Fitting a minibinder to a greasy, acid-edged patch on a DUF550 protein

This site on a bacterial DUF550 domain-containing protein posed a mixed chemical problem: exposed prolines and aromatic rings sat right beside an aspartate-rich loop. A binder had to cover the nonpolar surface while accommodating carboxylates and backbone groups that are costly to strip of water. All structures and binding effects here are model predictions, not experimental findings.

Target: MPSSTTWPGITRRCRKHLTPYDIMQSLTELESERLEWSLQTFTEATAVSSLRKLEGEIKEVEELLTVPTDADPFDWIAALSEEYADCLMCLFDSAGRAGISVELITAAFAAKMTKNKARKWAKNPDNSYSHVK

Starting 79-residue minibinder: MSRLARLWNRFTRRFRRMLRQRRRRGLYKGPLRRVTVTVTVGGETFTISADMDAEDAEYLALLLRQVTQYLEMVHRADQ

Structure prediction before any mutation:
């Protein structure tokens, strides 16, 4: 994945010092464009191969969250944001290749939030939570 | 100057630069108000004070959650 890719039309003077609040509304449009490009560029990739890539990106996120570096805080935040974006891109690439759109994922996400809020939860020793019967 | 203080100063300089550029570009969306935030990490206290609109103040709050976490990681590694 190219780590320095920017949006079409934002590669010039417009890209400095934007905040997340300036561009959040375009995720669905970005994923549609990304998938079209991915399908044309990585012709041998599959829904499963994108999941294998995701496994690597998860480790990169975990490393940034647990291993300090010499980077200043803005660079650390930028690097962490990029690795989370890589995870999201890999997950969406897998879903898109399996025929599952961002809209279908969003609908399932909303429905699952409702179900999960109605469940009872217990903390696991690793600080994650699991629902109970 | 401690390592945590140097990292804090780098953060605040870059955040203030962002505020200046957003002001020059006309990107703020409301009245500017003085915002002051103080955090404590490793027994040291760090403060940022700057004029910003409400949206930029919310962004600062988001960034400080991660900056504080990062400074804690650095502090633990230095022990």
């Amino acid at each position: 994945m190219p780590s320095s890719t920017t949006w079409p039309g934002i590669t010039r003077r417009c890209r400095k010092h934007l905040t997340p609040y300036d561009i959040m509304q375009s995720l669905t449009e970005l994923e549609s464009e990304r998938l079209e490009w991915s399908l044309q560029t990585f012709t041998e990739a599959t829904a499963v191969s994108s999941l294998r890539k995701l496994e690597g990106e998860i480790k990169e996120v975990e490393e940034l969250l647990t291993v300090p570096t010499d980077a200043d805080p803005f660079d650390w935040i930028a690097a962490l944001s990029e690795e989370y974006a890589d995870c999201l891109m890999c997950l969406f690439d897998s879903a898109g290749r399996a025929g599952i759109s961002v809209e279908l994922i969003t609908a399932a996400f909303a429905a699952k939030m409702t179900k999960n809020k109605a469940r009872k939860w217990a903390k696991n020793p690793d600080n994650s939570y699991s629902h109970v019967k | 100057m401690s390592r945590l203080a140097r990292l804090w100063n780098r953060f605040t300089r870059r955040f203030r630069r962002m505020l200046r550029q957003r002001r020059r570009r006309g990107l703020y969306k409301g009245p500017l108000r003085r915002v002051t935030v103080t955090v404590t990490v490793g027994g040291e206290t760090f403060t940022i004070s700057a004029d910003m609109d409400a949206e930029d103040a919310e962004y600062l709050a988001l960034l400080l959650r991660q900056v504080t976490q990062y400074l804690e990681m650095v502090h633990r590694a230095d022990q």

Initially, binder helix 1 faced the target's D70 and D72 to D75, while helix 2 lay across the target's L65 to I77. Each round edited the best design so far, called the parent sequence.

Round 1 introduced R10A and Q66P, and computed binding went up. In helix 1, A10 only grazed the target's D72 and P73, where arginine had rested against D72. In helix 2, P66 kept glutamine's contact with the target's I77. Proline can strain a helix, but its nonpolar ring may have suited that isoleucine. Both edits were carried forward.

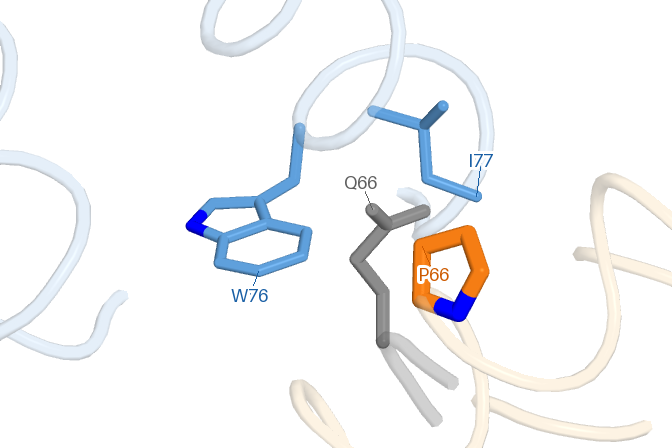
Q66P beside target W76 and I77, with the old side chain gray, the new one orange and target residues blue. Dashes in these pictures mark polar contacts in a single prediction; a bond that most other predictions lack is treated as absent in the text.

Round 2 tried L7V and Y70H, and the predicted effect was strongly negative. L7 had touched the target's P73, while Y70 had lain against the target's P73 and W76 and hydrogen-bonded to the backbone of T69 and A71. The variant could not be placed reliably. Both replacements were shorter and may have fallen short of those partners.

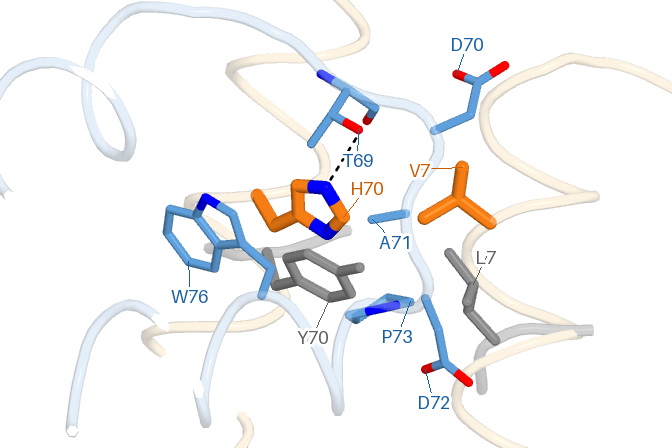
Y70H and L7V near target T69 to P73 and W76.

With R25A and K29L in round 3, computed binding was essentially unchanged. Alanine removed a helix 1 positive charge from beside the target's K16, but also the contact with it, perhaps an even trade. Loop position 29 stayed off the target. Neither edit was kept.

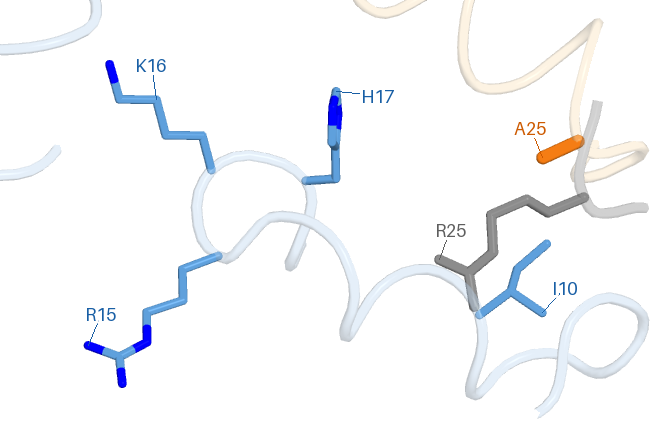
R25A near target R15, K16 and H17.

Round 4's E58R and V67L, both in helix 2, were predicted to improve binding. R58 still leaned on the target's Y21, although glutamate's hydrogen bond was gone. V67 had only brushed the target's P73 and I77, whereas the longer leucine settled against P73, plausibly filling a nonpolar gap. Binder Y70 also gained a hydrogen bond to the target's T69. Both edits joined the parent sequence.

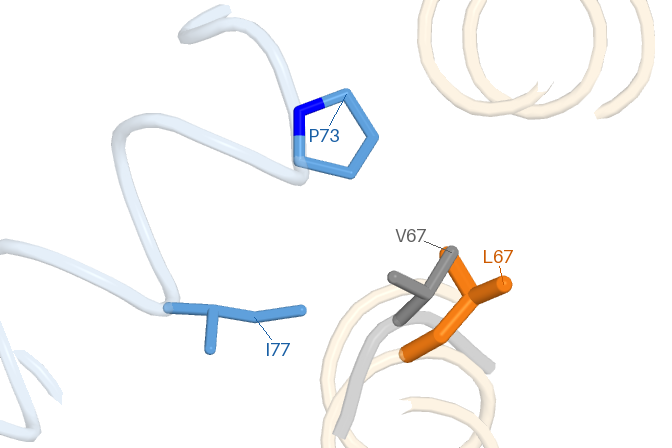
V67L beside target P73 and I77.

Round 5 combined A10R and M18L, with a neutral predicted effect. The restored arginine formed a salt bridge and a backbone hydrogen bond with the target's D70, while L18 lost methionine's faint contact with the target's T19. Exposed salt bridges often do little more than repay their desolvation, which may apply here. The parent sequence stayed.

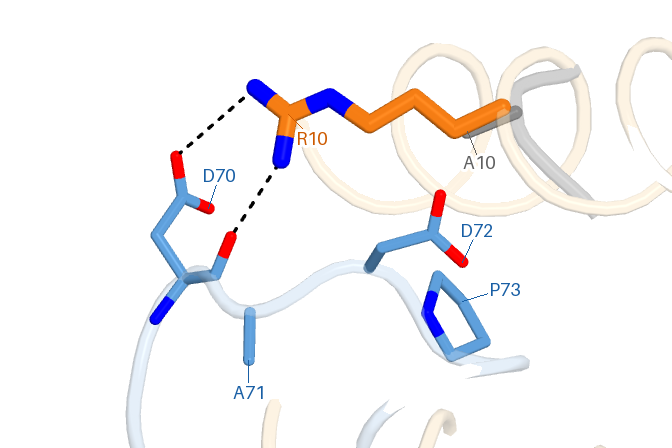
A10R near target D70 to P73.

R3F, M73Q and A77G came in round 6, and computed binding went down sharply. F3 touched the target's D70 but lacked arginine's salt bridge and its hydrogen bond to the target's T69 backbone. Polar Q73 only skimmed the target's L65 and W76, which methionine had covered, and G77 lost the target's P68. Thinner nonpolar cover probably contributed.

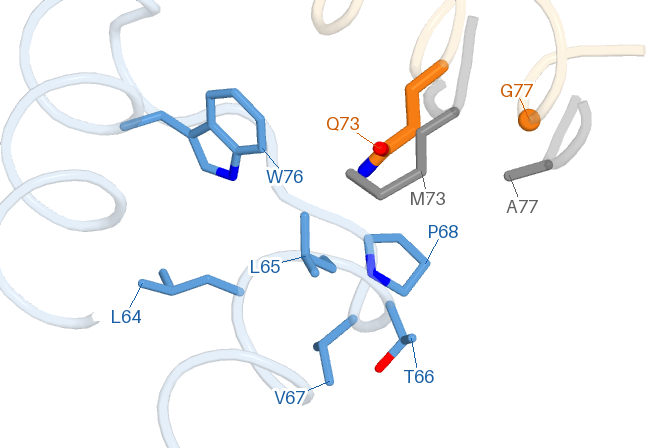
M73Q and A77G near target L64 to P68 and W76.

In round 7, R3Y, R14M and Y70F were predicted to impair binding severely. No dependable complex emerged, but the edits removed the charges that had paired with the target's D70 (from R3) and D72 and D75 (from R14), along with Y70's hydroxyl. Losing so many polar partners for the acidic loop was a likely cause.

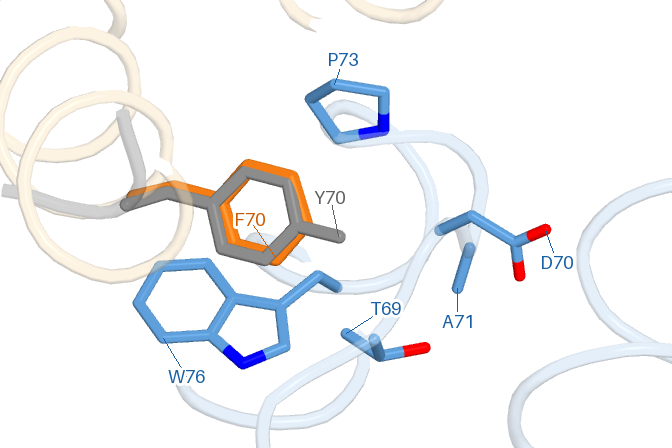
Y70F near target T69, A71, P73 and W76.

The predicted effect of F11Y and Y59K in round 8 was negative. Y11 kept phenylalanine's contacts with the target's P73 and F74, though its hydroxyl may have been unwelcome there. Flexible, charged K59 left the target's T19 and P20, where the tyrosine ring had rested.

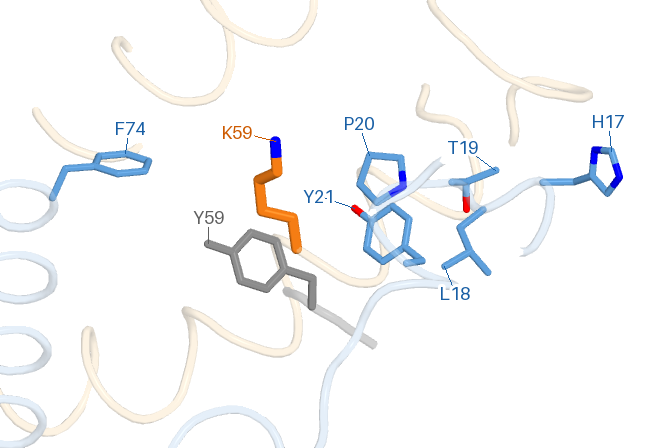
Y59K near target H17 to Y21 and F74.

Round 9 made R14K, Y59F and P66G, and computed binding went down steeply. K14 kept the salt bridge to the target's D75 but lost the one to D72, perhaps because an amine spans less than arginine's guanidinium. F59 shifted from the target's T19 and P20 to Y21, and G66 had little to offer the target's I77.

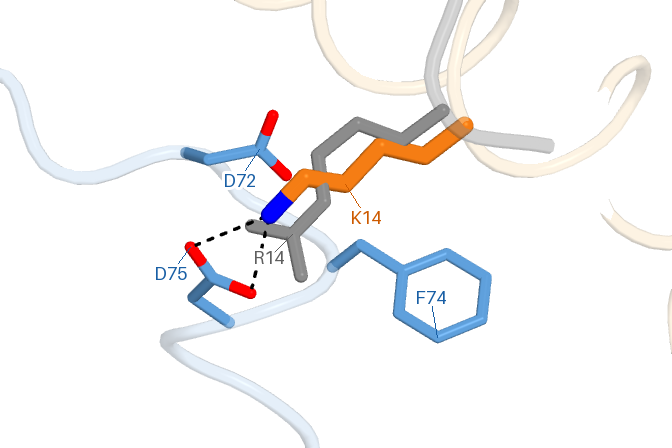
R14K beside target D72, F74 and D75.

P66T and Y70L, in round 10, had a large negative predicted effect. T66 still met the target's I77 and also reached W76. L70 retained contact with the target's P73 and W76 but could not hydrogen-bond to the loop. That loss seemed the likelier cause, though Y70 was never changed alone.

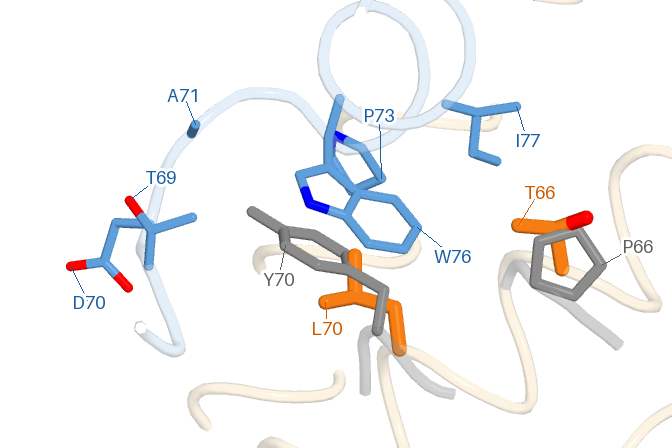
Y70L and P66T near target T69, A71, P73, W76 and I77.

Round 11 paired Q21L with L62F and was predicted to impair binding greatly. Binder Q21 had made no lasting contact, while L62 had rested on the target's Y21. The larger ring may have crowded that spot, but the modelled arrangement was too uncertain to tell.

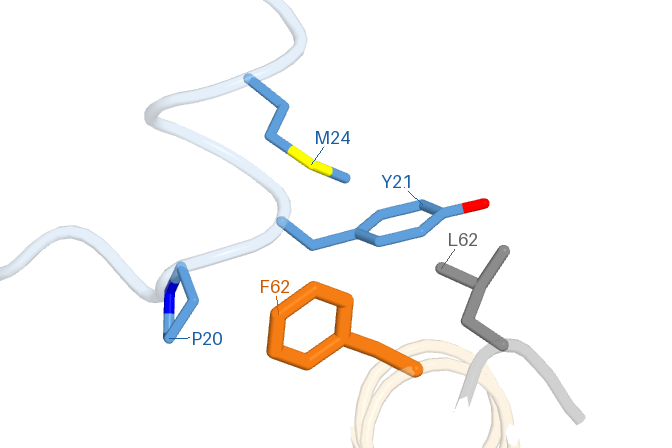
L62F near target P20, Y21 and M24.

For L19N and A77W in round 12, the predicted effect was positive. Position 19 in helix 1 stayed clear of the target. Near the end of helix 2, alanine had touched only the target's P68, whereas tryptophan also reached T66. A broad indole lying on that proline was a plausible source of the gain, although binder D56 also acquired a hydrogen bond to the target's Y21. Both edits were kept.

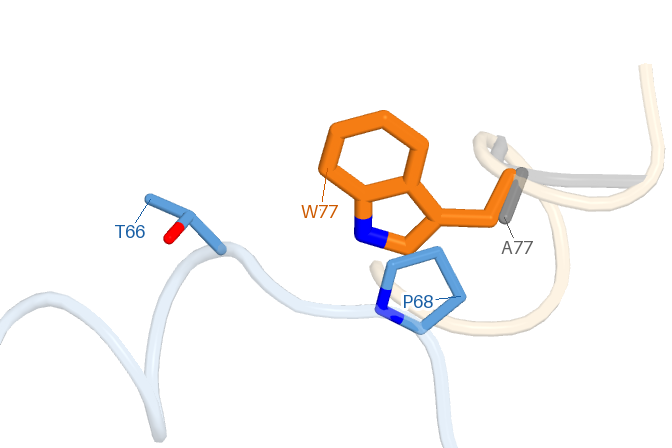
A77W beside target T66 and P68.

Computed binding went down with round 13's L7K and A10L. K7 still touched the target's P73 and added a hydrogen bond to the D70 backbone, while L10 pressed against the target's D72. A charge beside proline and a hydrocarbon beside aspartate may both have been poor matches.

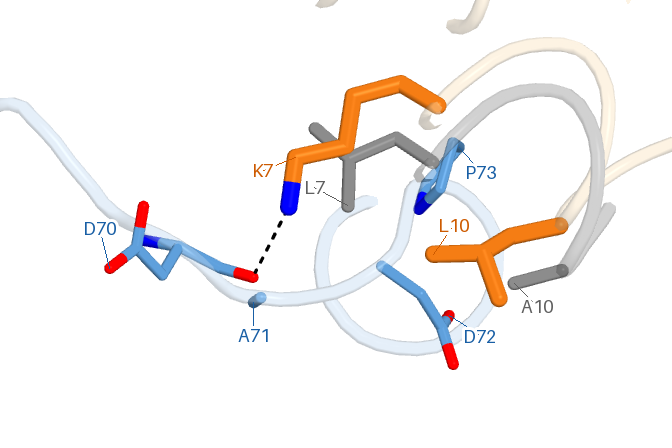
L7K and A10L near target D70 to P73.

Round 14 brought F11L and L63F, and the predicted effect was heavily negative. F11 had covered the target's P73 and F74, and L63 the target's F74 and I77. The variant had no trustworthy placement, so a poorer fit around the target's F74 remained only an inference.

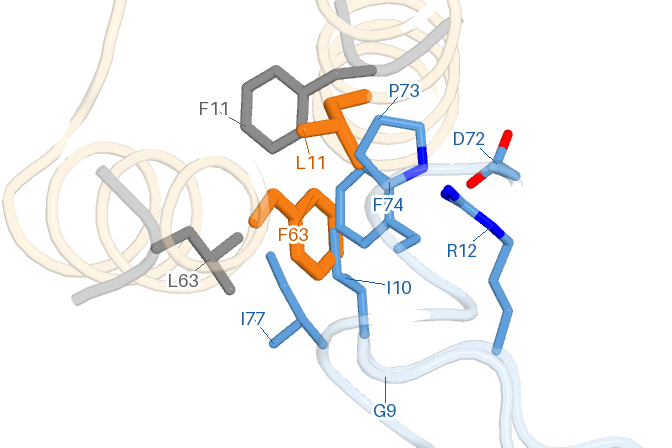
L63F and F11L, overlaid on the parent's pose, near target P73, F74 and I77.

Y28R, D56S and M73L in round 15 were predicted to improve binding. Loop position 28 remained off the target, and S56 gave up the hydrogen bond to the target's Y21. L73 met the target's L65 and W76, as methionine had. The contacts did not explain the gain, though leucine's lower flexibility might have helped. All three were carried forward.

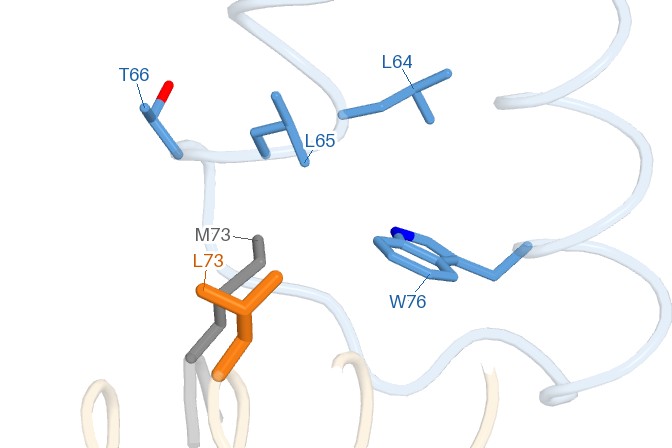
M73L beside target L65 and W76.

Round 16 tested R3D and L63F, and computed binding went far down, with no reliable complex. R3 had only grazed the target's T69 and D70, but aspartate there could repel D70. L63F had now featured in two large predicted losses, suggesting limited room beside the target's F74 and I77.

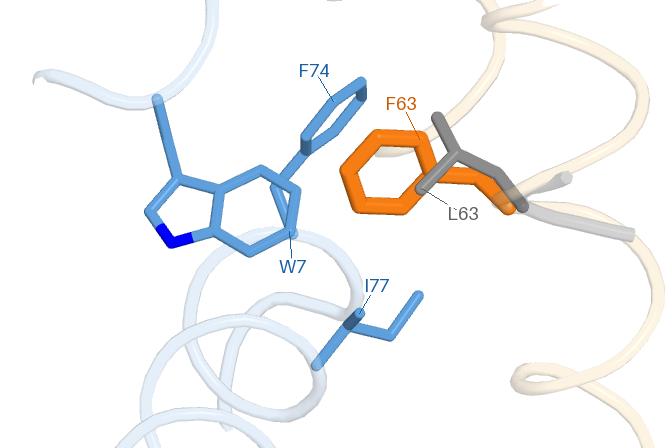
L63F, overlaid on the parent's pose, near target W7, F74 and I77.

The round 15 design was the best overall, with a confidently modelled interface and predicted binding far above the start. It carried R10A, L19N, Y28R, D56S, E58R, Q66P, V67L, M73L and A77W.

Final sequence: MSRLARLWNAFTRRFRRMNRQRRRRGLRKGPLRRVTVTVTVGGETFTISADMDAESARYLALLLRPLTQYLELVHRWDQ

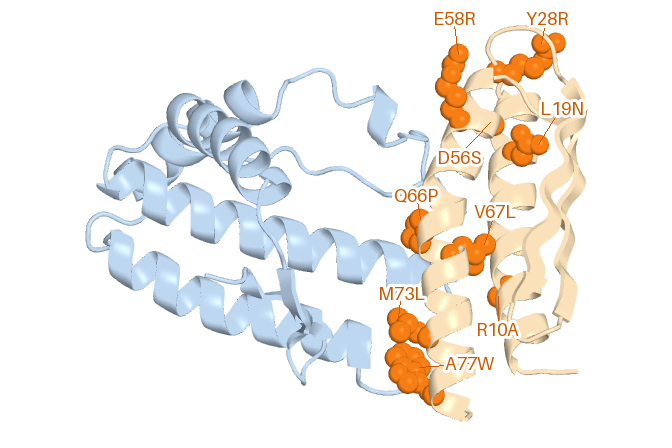
The final complex, with the target pale blue, the binder pale orange and side chains changed from the start as orange spheres.

Because edits always came in groups, the lessons for individual positions remain inferences. The predictions favored a closely fitted nonpolar core: binder L7, F11, F15, L63, P66 and L67 around the target's P73, F74 and I77. They favored extending it with L73 on the target's L65 and W76 and a broad W77 over the target's P68, while R58, Y59 and L62 covered the target's T19 to Y21.

For the acidic stretch, the predictions favored arginine at binder position 14, bridging the target's D72 and D75, and tyrosine at 70, combining ring contacts with a backbone hydrogen bond. Alanine sufficed at 10. They disfavored designs that replaced R14 or Y70, put phenylalanine at 62 or 63, glycine at 66 or 77, lysine at 7 or 59, or glutamine at 73.